# Shaping a minibinder against a Prosthecobacter protein

The surface this binder covers is largely helical, a spread of charged and polar side chains with a few hydrophobic ones among them. It belongs to a putative membrane protein from Prosthecobacter, and the sequence here may be just one domain.

Target sequence: MKSYKMITLLAAFASLGFLANSIQAEDAKSTVNSTDESFVKSASQMGIGEVQVASLGVRKGARADVKELAEKMVTAHTALNAEISALAKSKNVAISTVTDPSDTETLKDLENTDTGDNFDKAFLAELESAHKDAIALFEDAAKDSADADVKNLASKALPELRSHLDMIQAAQKK

The binder has 65 residues, arranged as two helices joined by a loop.

Starting design: DDEERERLERELEDAKSELKFNKFRLARLMRRNPDNPDAAAMIARLIAEIERQEDIIEVLIAALS

Predicted starting complex, target first:
Amino acid sequence: MKSYKMITLLAAFASLGFLANSIQAEDAKSTVNSTDESFVKSASQMGIGEVQVASLGVRKGARADVKELAEKMVTAHTALNAEISALAKSKNVAISTVTDPSDTETLKDLENTDTGDNFDKAFLAELESAHKDAIALFEDAAKDSADADVKNLASKALPELRSHLDMIQAAQKK
Amino acid sequence: DDEERERLERELEDAKSELKFNKFRLARLMRRNPDNPDAAAMIARLIAEIERQEDIIEVLIAALS
Repeated sequence: MKSYKMITLLAAFASLGFLANSIQAEDAKSTVNSTDESFVKSASQMGIGEVQVASLGVRKGARADVKELAEKMVTAHTALNAEISALAKSKNVAISTVTDPSDTETLKDLENTDTGDNFDKAFLAELESAHKDAIALFEDAAKDSADADVKNLASKALPELRSHLDMIQAAQKK
Repeated sequence: DDEERERLERELEDAKSELKFNKFRLARLMRRNPDNPDAAAMIARLIAEIERQEDIIEVLIAALS
């Protein structure tokens, strides 16, 4: 099984180098299971994109209510991202600080849409899609997380995420 | 030996976490951008990365057996 041997060597090399270099000087390994670690990473990555999308709405929103909603999204998701980052740190979960490539494409599409009704519709549709994804992710964590701090963060964030979705959908109807 | 086993177990857990994270990214990307040609290339790269991660996990499980 030639491919297995190559994959083993690559995985062992990368992991040994990383783990050996971080044993004493940096930190202990993650203190949550792989499901909760995945939640923290996913929530952090999604949150970076959400603030970036919302910031575009502040700049480029045409309707006053769309710009006001965008400002609320920047504030709320910046605060939530700070909570997720603190949780990641407390659990020794490595998180990214750069935009995910899939969010970069969404941001490019929104940036290339001129201010007006088309921008407002595309922006609200993206916010709606993002909040549906976030609610599903946070509902799973609130229900199934084994770590009390992860479960608590998810449970506390859900009412606000649902309120945001209601606001977005109300704006779409106008 | 025992130290190496513990390191491989940590590597296995890290690989499982990365796999779950990338599966979430893939599902989200596919919902948002199903027909975008640039998204199709990103989808293909992410599927390939998931397959490599699954192979790495299989190898790590075998090494720990």

Every structure and binding outcome here comes from a computer prediction, and none has been measured in an experiment. Each trial makes one or two replacements in the running best, the binder that has fared best up to that point.

## Along the first helix

What happens with R10D, which reverses a charge early in the binder's first helix? The variant is predicted to bind more tightly. Arg10 only grazes the target's Lys29, whereas Asp10 rests against it and forms a salt bridge. Trading a like charge for an opposite one probably explains the gain, and R10D is carried forward.

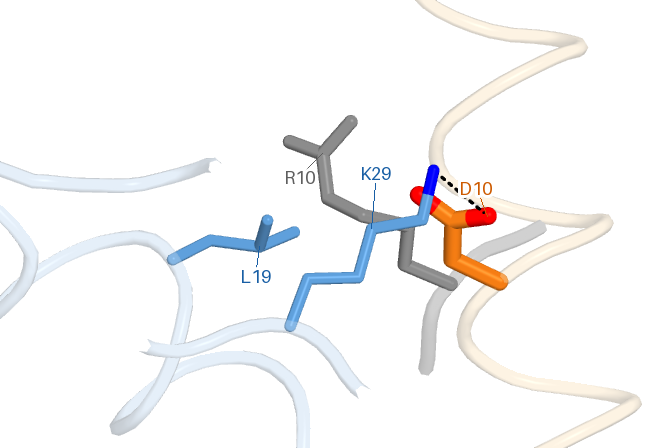
R10D is shown with the old side chain in gray, the new one in orange, and target residues Leu19 and Lys29 in blue. These views use one predicted model apiece and draw its polar contacts as dashes; a bond that most other predictions lack is treated as absent in the text.

How does F24S, a small polar side chain in place of an aromatic ring, fare further along this helix? Computed binding goes down sharply. Phe24 lies against the target's Ser42, Met46 and Leu137, and with serine the binder has no reliable placement. The likely cause is lost hydrophobic packing on the methionine and leucine.

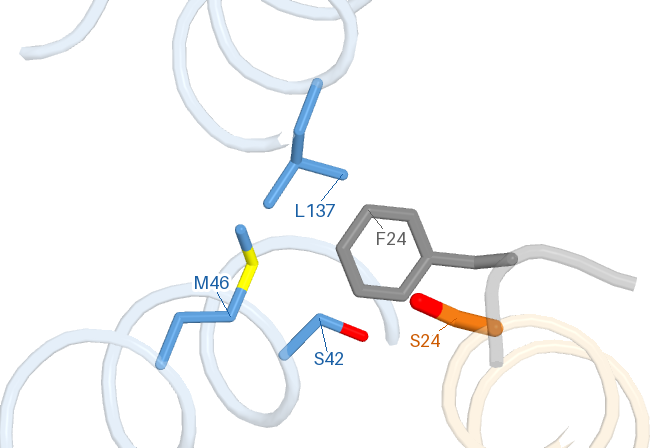
F24S is shown with target residues Ser42, Met46 and Leu137.

What about pairing E11D with R31Q, toward opposite ends of the helix? The pair underperforms in silico. Glu11 merely brushes the target's Leu16, and Asp11 has no lasting contact. Arg31 forms a salt bridge with the target's Asp133, which Gln31 hardly reaches. That bridge is the natural suspect, though this trial cannot separate the replacements.

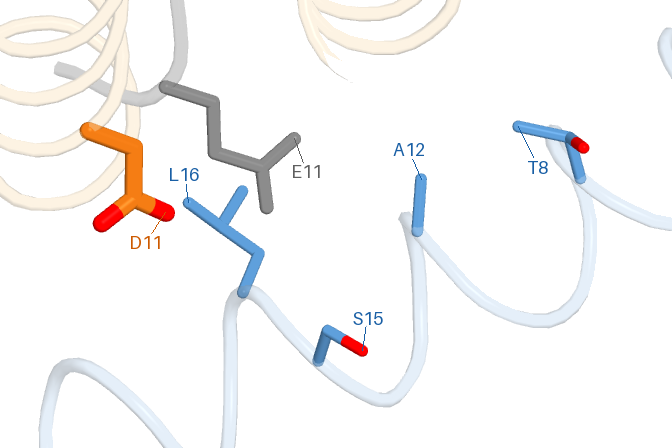
E11D is shown near target residues Ala12, Ser15 and Leu16.

## The second helix and the periphery

Suppose E11D comes with R52E, in the second helix, instead? Computed binding stays about level, and neither replacement is kept. Position 52 makes no stable target contact with either charge, and Asp11 again makes none. This strengthens the suspicion that R31Q causes the previous decline.

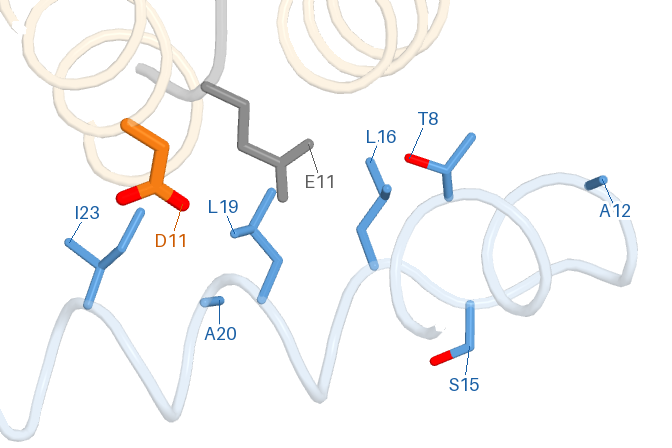
E11D is shown near target residues Ser15, Leu16, Leu19 and Ile23.

What does L60F do near the end of the second helix? It leaves predicted binding essentially unchanged and is set aside. The binder shifts on the target, but neither leucine nor phenylalanine holds a consistent contact there.

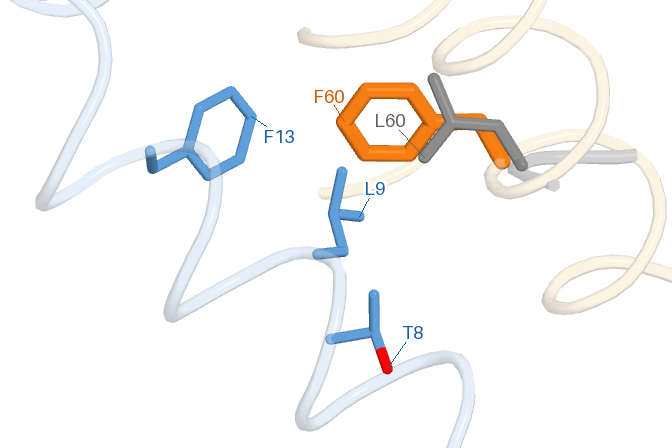
L60F is shown with target residues Thr8, Leu9 and Phe13.

## The first helix's polar contacts

How does K20Q, which removes a charge from the first helix, affect the design? It is predicted to improve binding and joins the running best. Lys20 hydrogen-bonds to the target's Ser34 and lies against Thr35 and Ser38. Gln20 keeps that packing and bonds to Thr35 instead, while the binder's Met42 gains contact with the target's Glu105. A neutral amide may suit these hydroxyl groups because it is easier to withdraw from water than a charged amine.

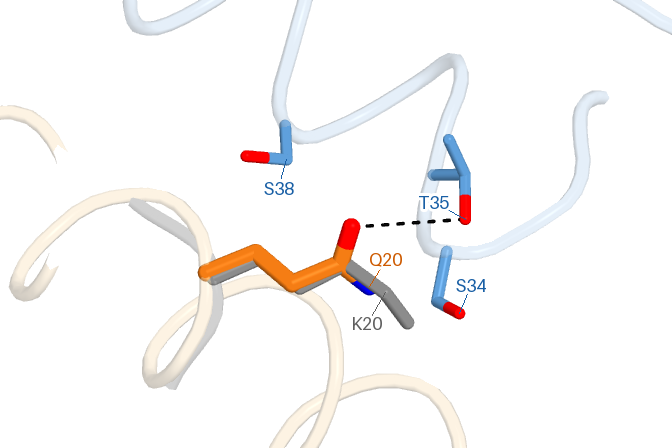
K20Q is shown with target residues Ser34, Thr35 and Ser38.

And E13H in the first helix, together with N33P in the loop? Computed binding goes up substantially, and both are carried forward. Glu13 hydrogen-bonds to the target's Ser34, whereas His13 bonds to its Ser30 and Glu37 and nestles against its Asn33 and Ser34. In the loop, Pro33 gives up a faint contact with the target's Asp109.

The binder also shifts. Its Ser17 gains a hydrogen bond to the target's Glu37, and its Phe24 and Arg31 reach the target's Asp133 and Ser129 respectively, although its Arg32 loses a salt bridge to Asp103. Histidine plausibly suits an acidic neighbor better than glutamate does, and proline may stiffen the loop, but neither can be credited alone.

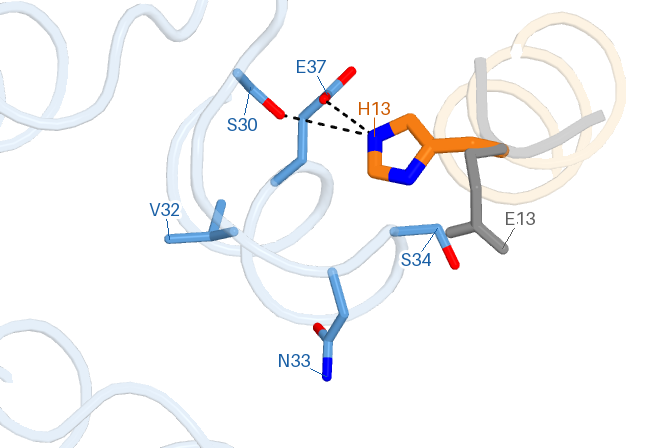
E13H is shown with target residues Ser30, Asn33, Ser34 and Glu37.

## From the central patch to the loop

What comes of enlarging the binder's ring with F24W? The variant is predicted to bind more weakly. Trp24 still meets the target's Ser42, Met46 and Leu137 but loses Asp133, and the binder's Arg28 and Arg31 lose some of their packing. Taken with F24S, this suggests a site that favors a hydrophobic ring of phenylalanine's size.

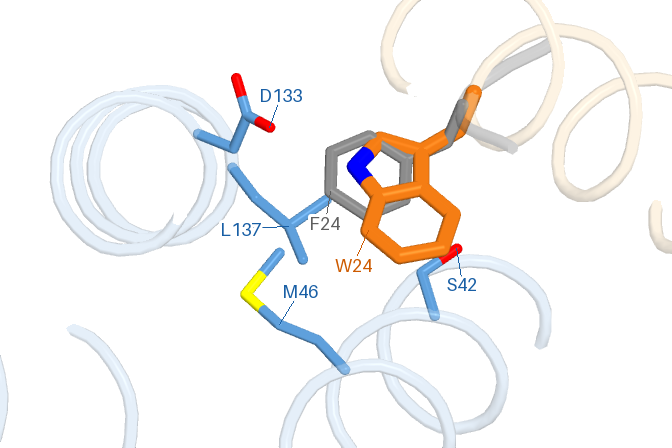
F24W is shown with target residues Ser42, Met46, Asp133 and Leu137.

What follows from D35H in the loop? Predicted binding hardly moves, so Asp35 stays. Both residues hydrogen-bond to the target's Asp109 through their backbone, which probably makes the side chain matter little.

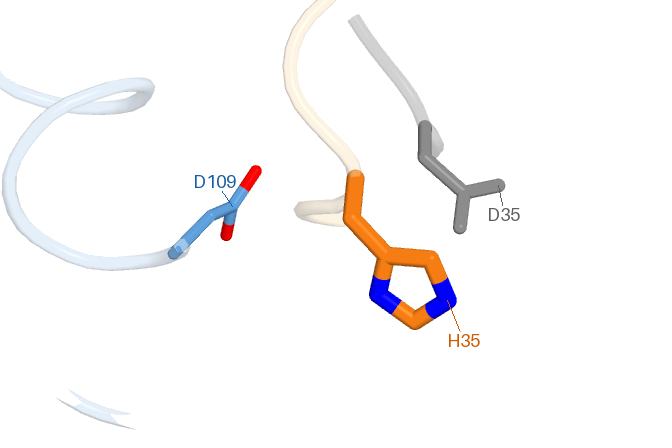
D35H is shown with target residue Asp109.

How about R31L, a hydrophobic side chain at the end of the first helix? It underperforms in silico by a wide margin. Arg31 lies along the target's Ser129 and Asp133 and pairs with the aspartate's charge, while the shorter, neutral leucine scarcely meets either. The binder's Arg28 picks up a salt bridge to Asp133, apparently without making up the loss.

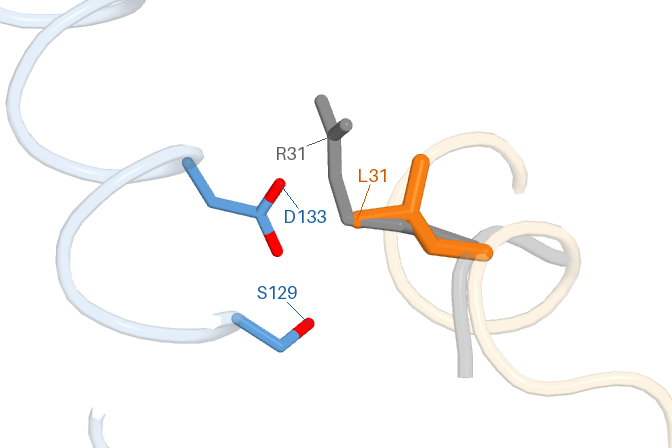
R31L is shown with target residues Ser129 and Asp133, with the old binder laid onto the new pose.

What if R25A in the first helix accompanies R32K in the loop? Together they are predicted to impair binding. Ala25 gives up the salt bridge to the target's Asp100. Lys32 keeps the bridge to the target's Glu126 but leaves Ala125 and Ser129 for Ser102 and Thr106. The binder shifts, and although its Arg28 now pairs with Asp100, its loop loses contacts with the target's Glu105 and Asp109. Either replacement could be responsible.

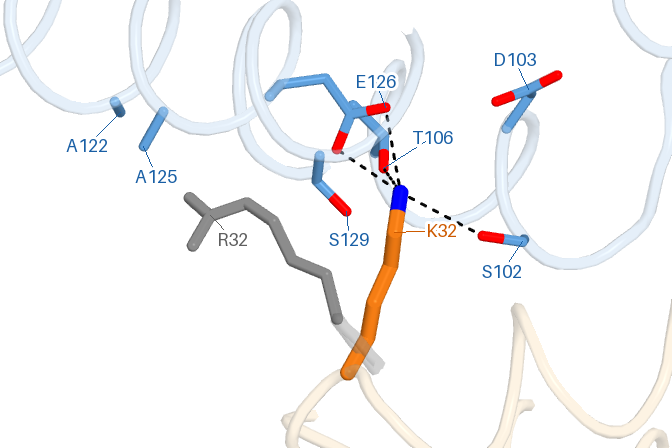
R32K is shown with target residues Ser102, Thr106, Ala125, Glu126 and Ser129.

What does R31Q do on its own? Computed binding falls steeply. Gln31 only skims the target's Ser129 and Asp133, and the salt bridge is gone. Since a polar replacement and a hydrophobic one both fare poorly, arginine's reach and charge appear to be what counts.

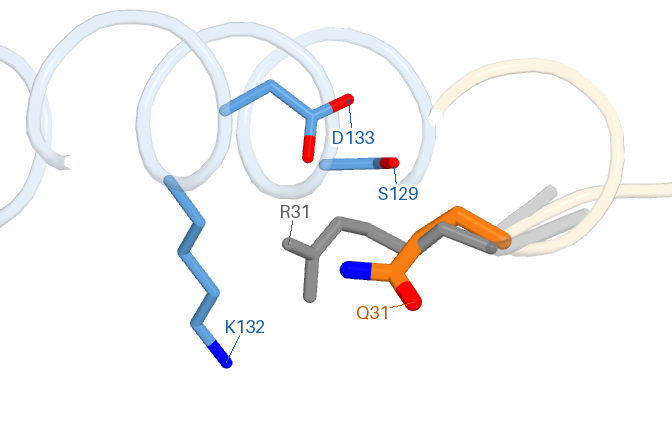
R31Q is shown with target residues Ser129, Lys132 and Asp133.

One helical turn away, what is the effect of R28K, which keeps the charge? The variant is predicted to bind much more weakly. Lys28 retains the salt bridge to the target's Asp103 but loses arginine's packing against Met46 and Asp133, and the binder's Phe24, Arg31 and Met42 also lose contacts. Arginine's broad, flat tip seems to supply a fit that charge alone does not.

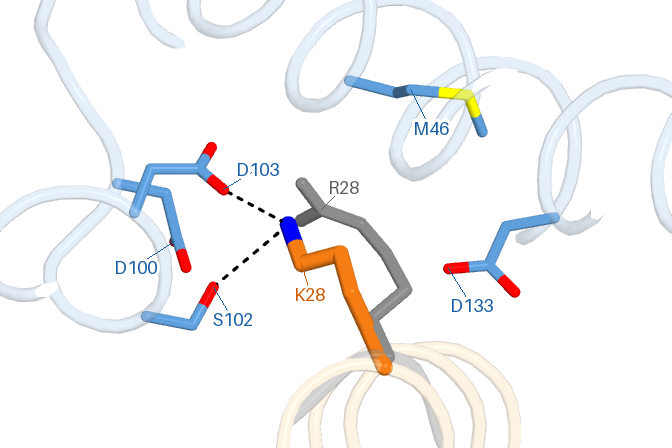
R28K is shown with target residues Met46, Asp103 and Asp133.

## Across the first helix and loop

How does the design respond when D10E lengthens an acidic side chain? It performs about the same in silico, and Asp10 stays. In the running best, Asp10 simply rests against the target's Lys29, and Glu10 does likewise. Either acid seems acceptable beside this lysine.

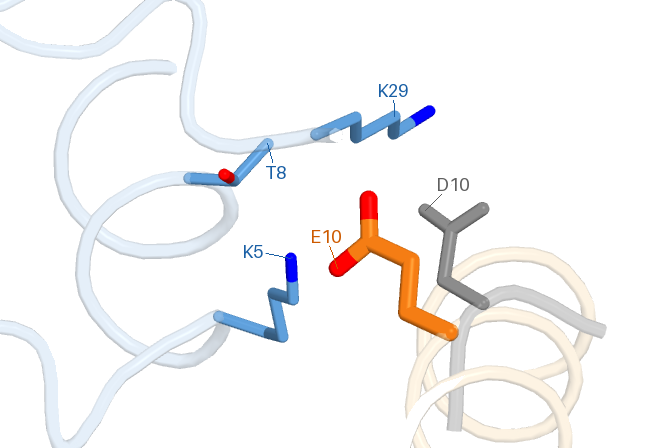
D10E is shown with target residues Lys5, Thr8 and Lys29.

What about F21W, at the binder's other contacting aromatic position? It is predicted to impair binding severely. Trp21 keeps the backbone hydrogen bond to the target's Ser38 and the packing against Lys41, Ser42 and Gln45, so its own contacts do not explain the result. The binder's Phe24, Arg28 and Arg31 each lose some packing, suggesting that the bulkier ring disturbs how the helix sits.

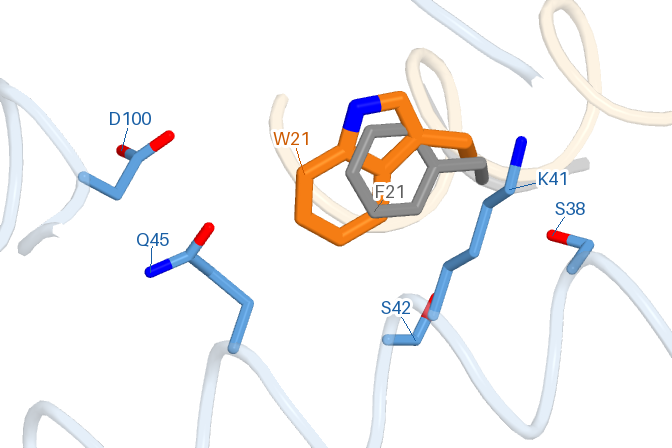
F21W is shown with target residues Ser38, Lys41, Ser42 and Gln45.

What happens when D14S takes a negative charge off the first helix? Computed binding drops a long way. Asp14 sits close to the like-charged Glu37 of the target, whereas Ser14 forms hydrogen bonds with the target's Ser34 and Thr35. Those local changes look favorable and do not account for the outcome. The whole binder sits differently, however, so Asp14 may help select the original arrangement.

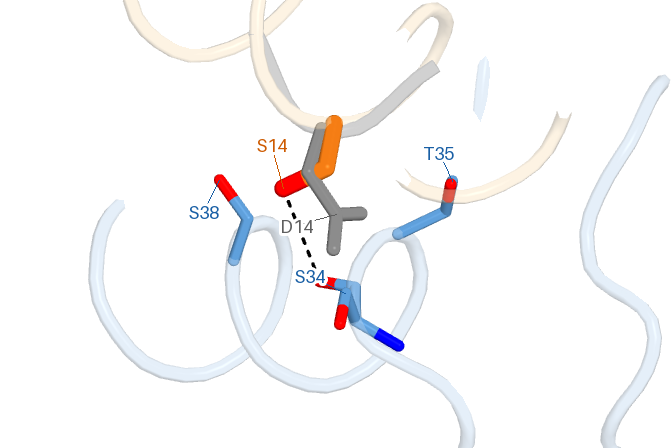
D14S is shown with target residues Ser34, Thr35 and Ser38, with the old binder laid onto the new pose.

How does F24N fare alongside E49R in the second helix? The variant is predicted to bind far more weakly, and its position on the target becomes uncertain. Glu49 has no persistent target contact, while Phe24 covers the target's patch around Met46 and Leu137. The resemblance to F24S points toward the missing ring, though E49R may contribute.

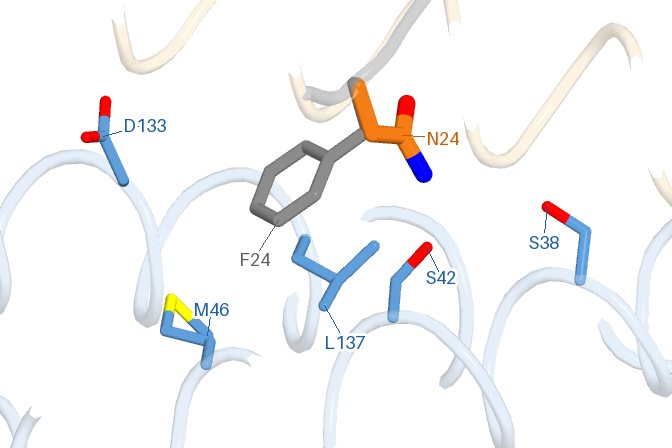
F24N is shown with target residues Ser42, Met46, Asp133 and Leu137, with the variant laid onto the earlier design's pose.

What does D35S bring to the loop? Computed binding holds about steady, and the replacement is not kept. Ser35 preserves the backbone bond to the target's Asp109 and adds a side-chain hydrogen bond to it. Such a bond may gain little when it merely replaces one to water.

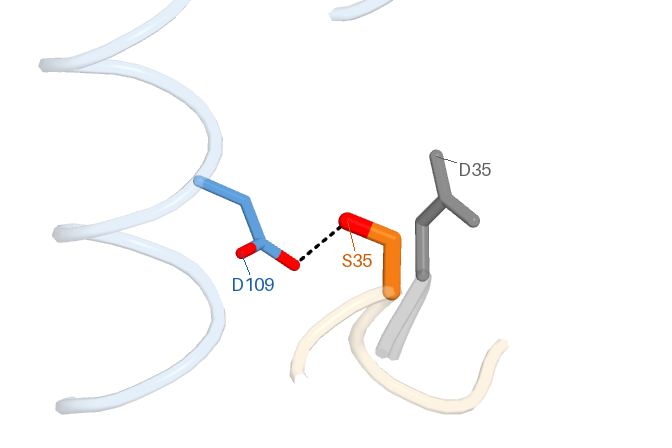
D35S is shown with target residue Asp109.

And R25E, a charge reversal in the first helix? It greatly underperforms in silico. Arg25's salt bridge with the target's Asp100 gives way to a meeting of like charges, and a new hydrogen bond to the target's Ser102 apparently cannot compensate. The binder's Phe24, Arg28 and Arg31 lose packing too.

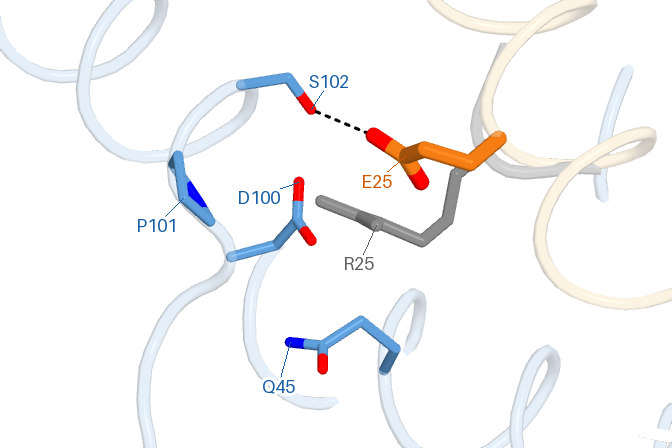
R25E is shown with target residues Gln45, Asp100 and Ser102.

## The interface as a whole

The overall best design carries R10D, E13H, K20Q and N33P. It is predicted to bind much more tightly than the starting design, and its interface is modelled with confidence.

Final design: DDEERERLEDELHDAKSELQFNKFRLARLMRRPPDNPDAAAMIARLIAEIERQEDIIEVLIAALS

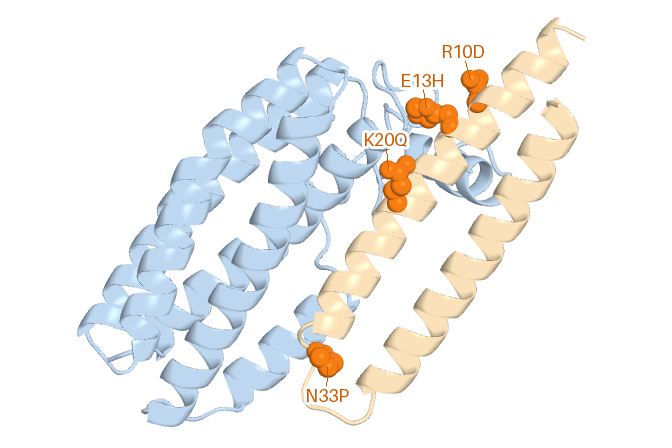
The final complex is shown with the target in pale blue, the binder in pale orange, and the side chains that differ from the start as orange spheres.

What, then, does this target want from a binder? At the center, the predictions favor phenylalanine at binder positions 21 and 24, the former against the target's Lys41, Ser42 and Gln45 and the latter over Met46 and Leu137. They favor arginine at positions 25, 28 and 31, facing the target's Asp100, Asp103 and Asp133. The binder's Arg32 pairs with the target's Glu126, though its contribution is never isolated.

Earlier in the binder's first helix, the predictions favor an acid at position 10, aspartate at 14 and glutamine at 20. His13 and the loop's Pro33 are supported only as a pair, while positions 35 and 60 tolerate the replacements tried. The choices to avoid, by the same predictions, are small polar residues at 24, tryptophan at 21 or 24, serine at 14, an acid at 25, lysine at 28 and neutral side chains at 31.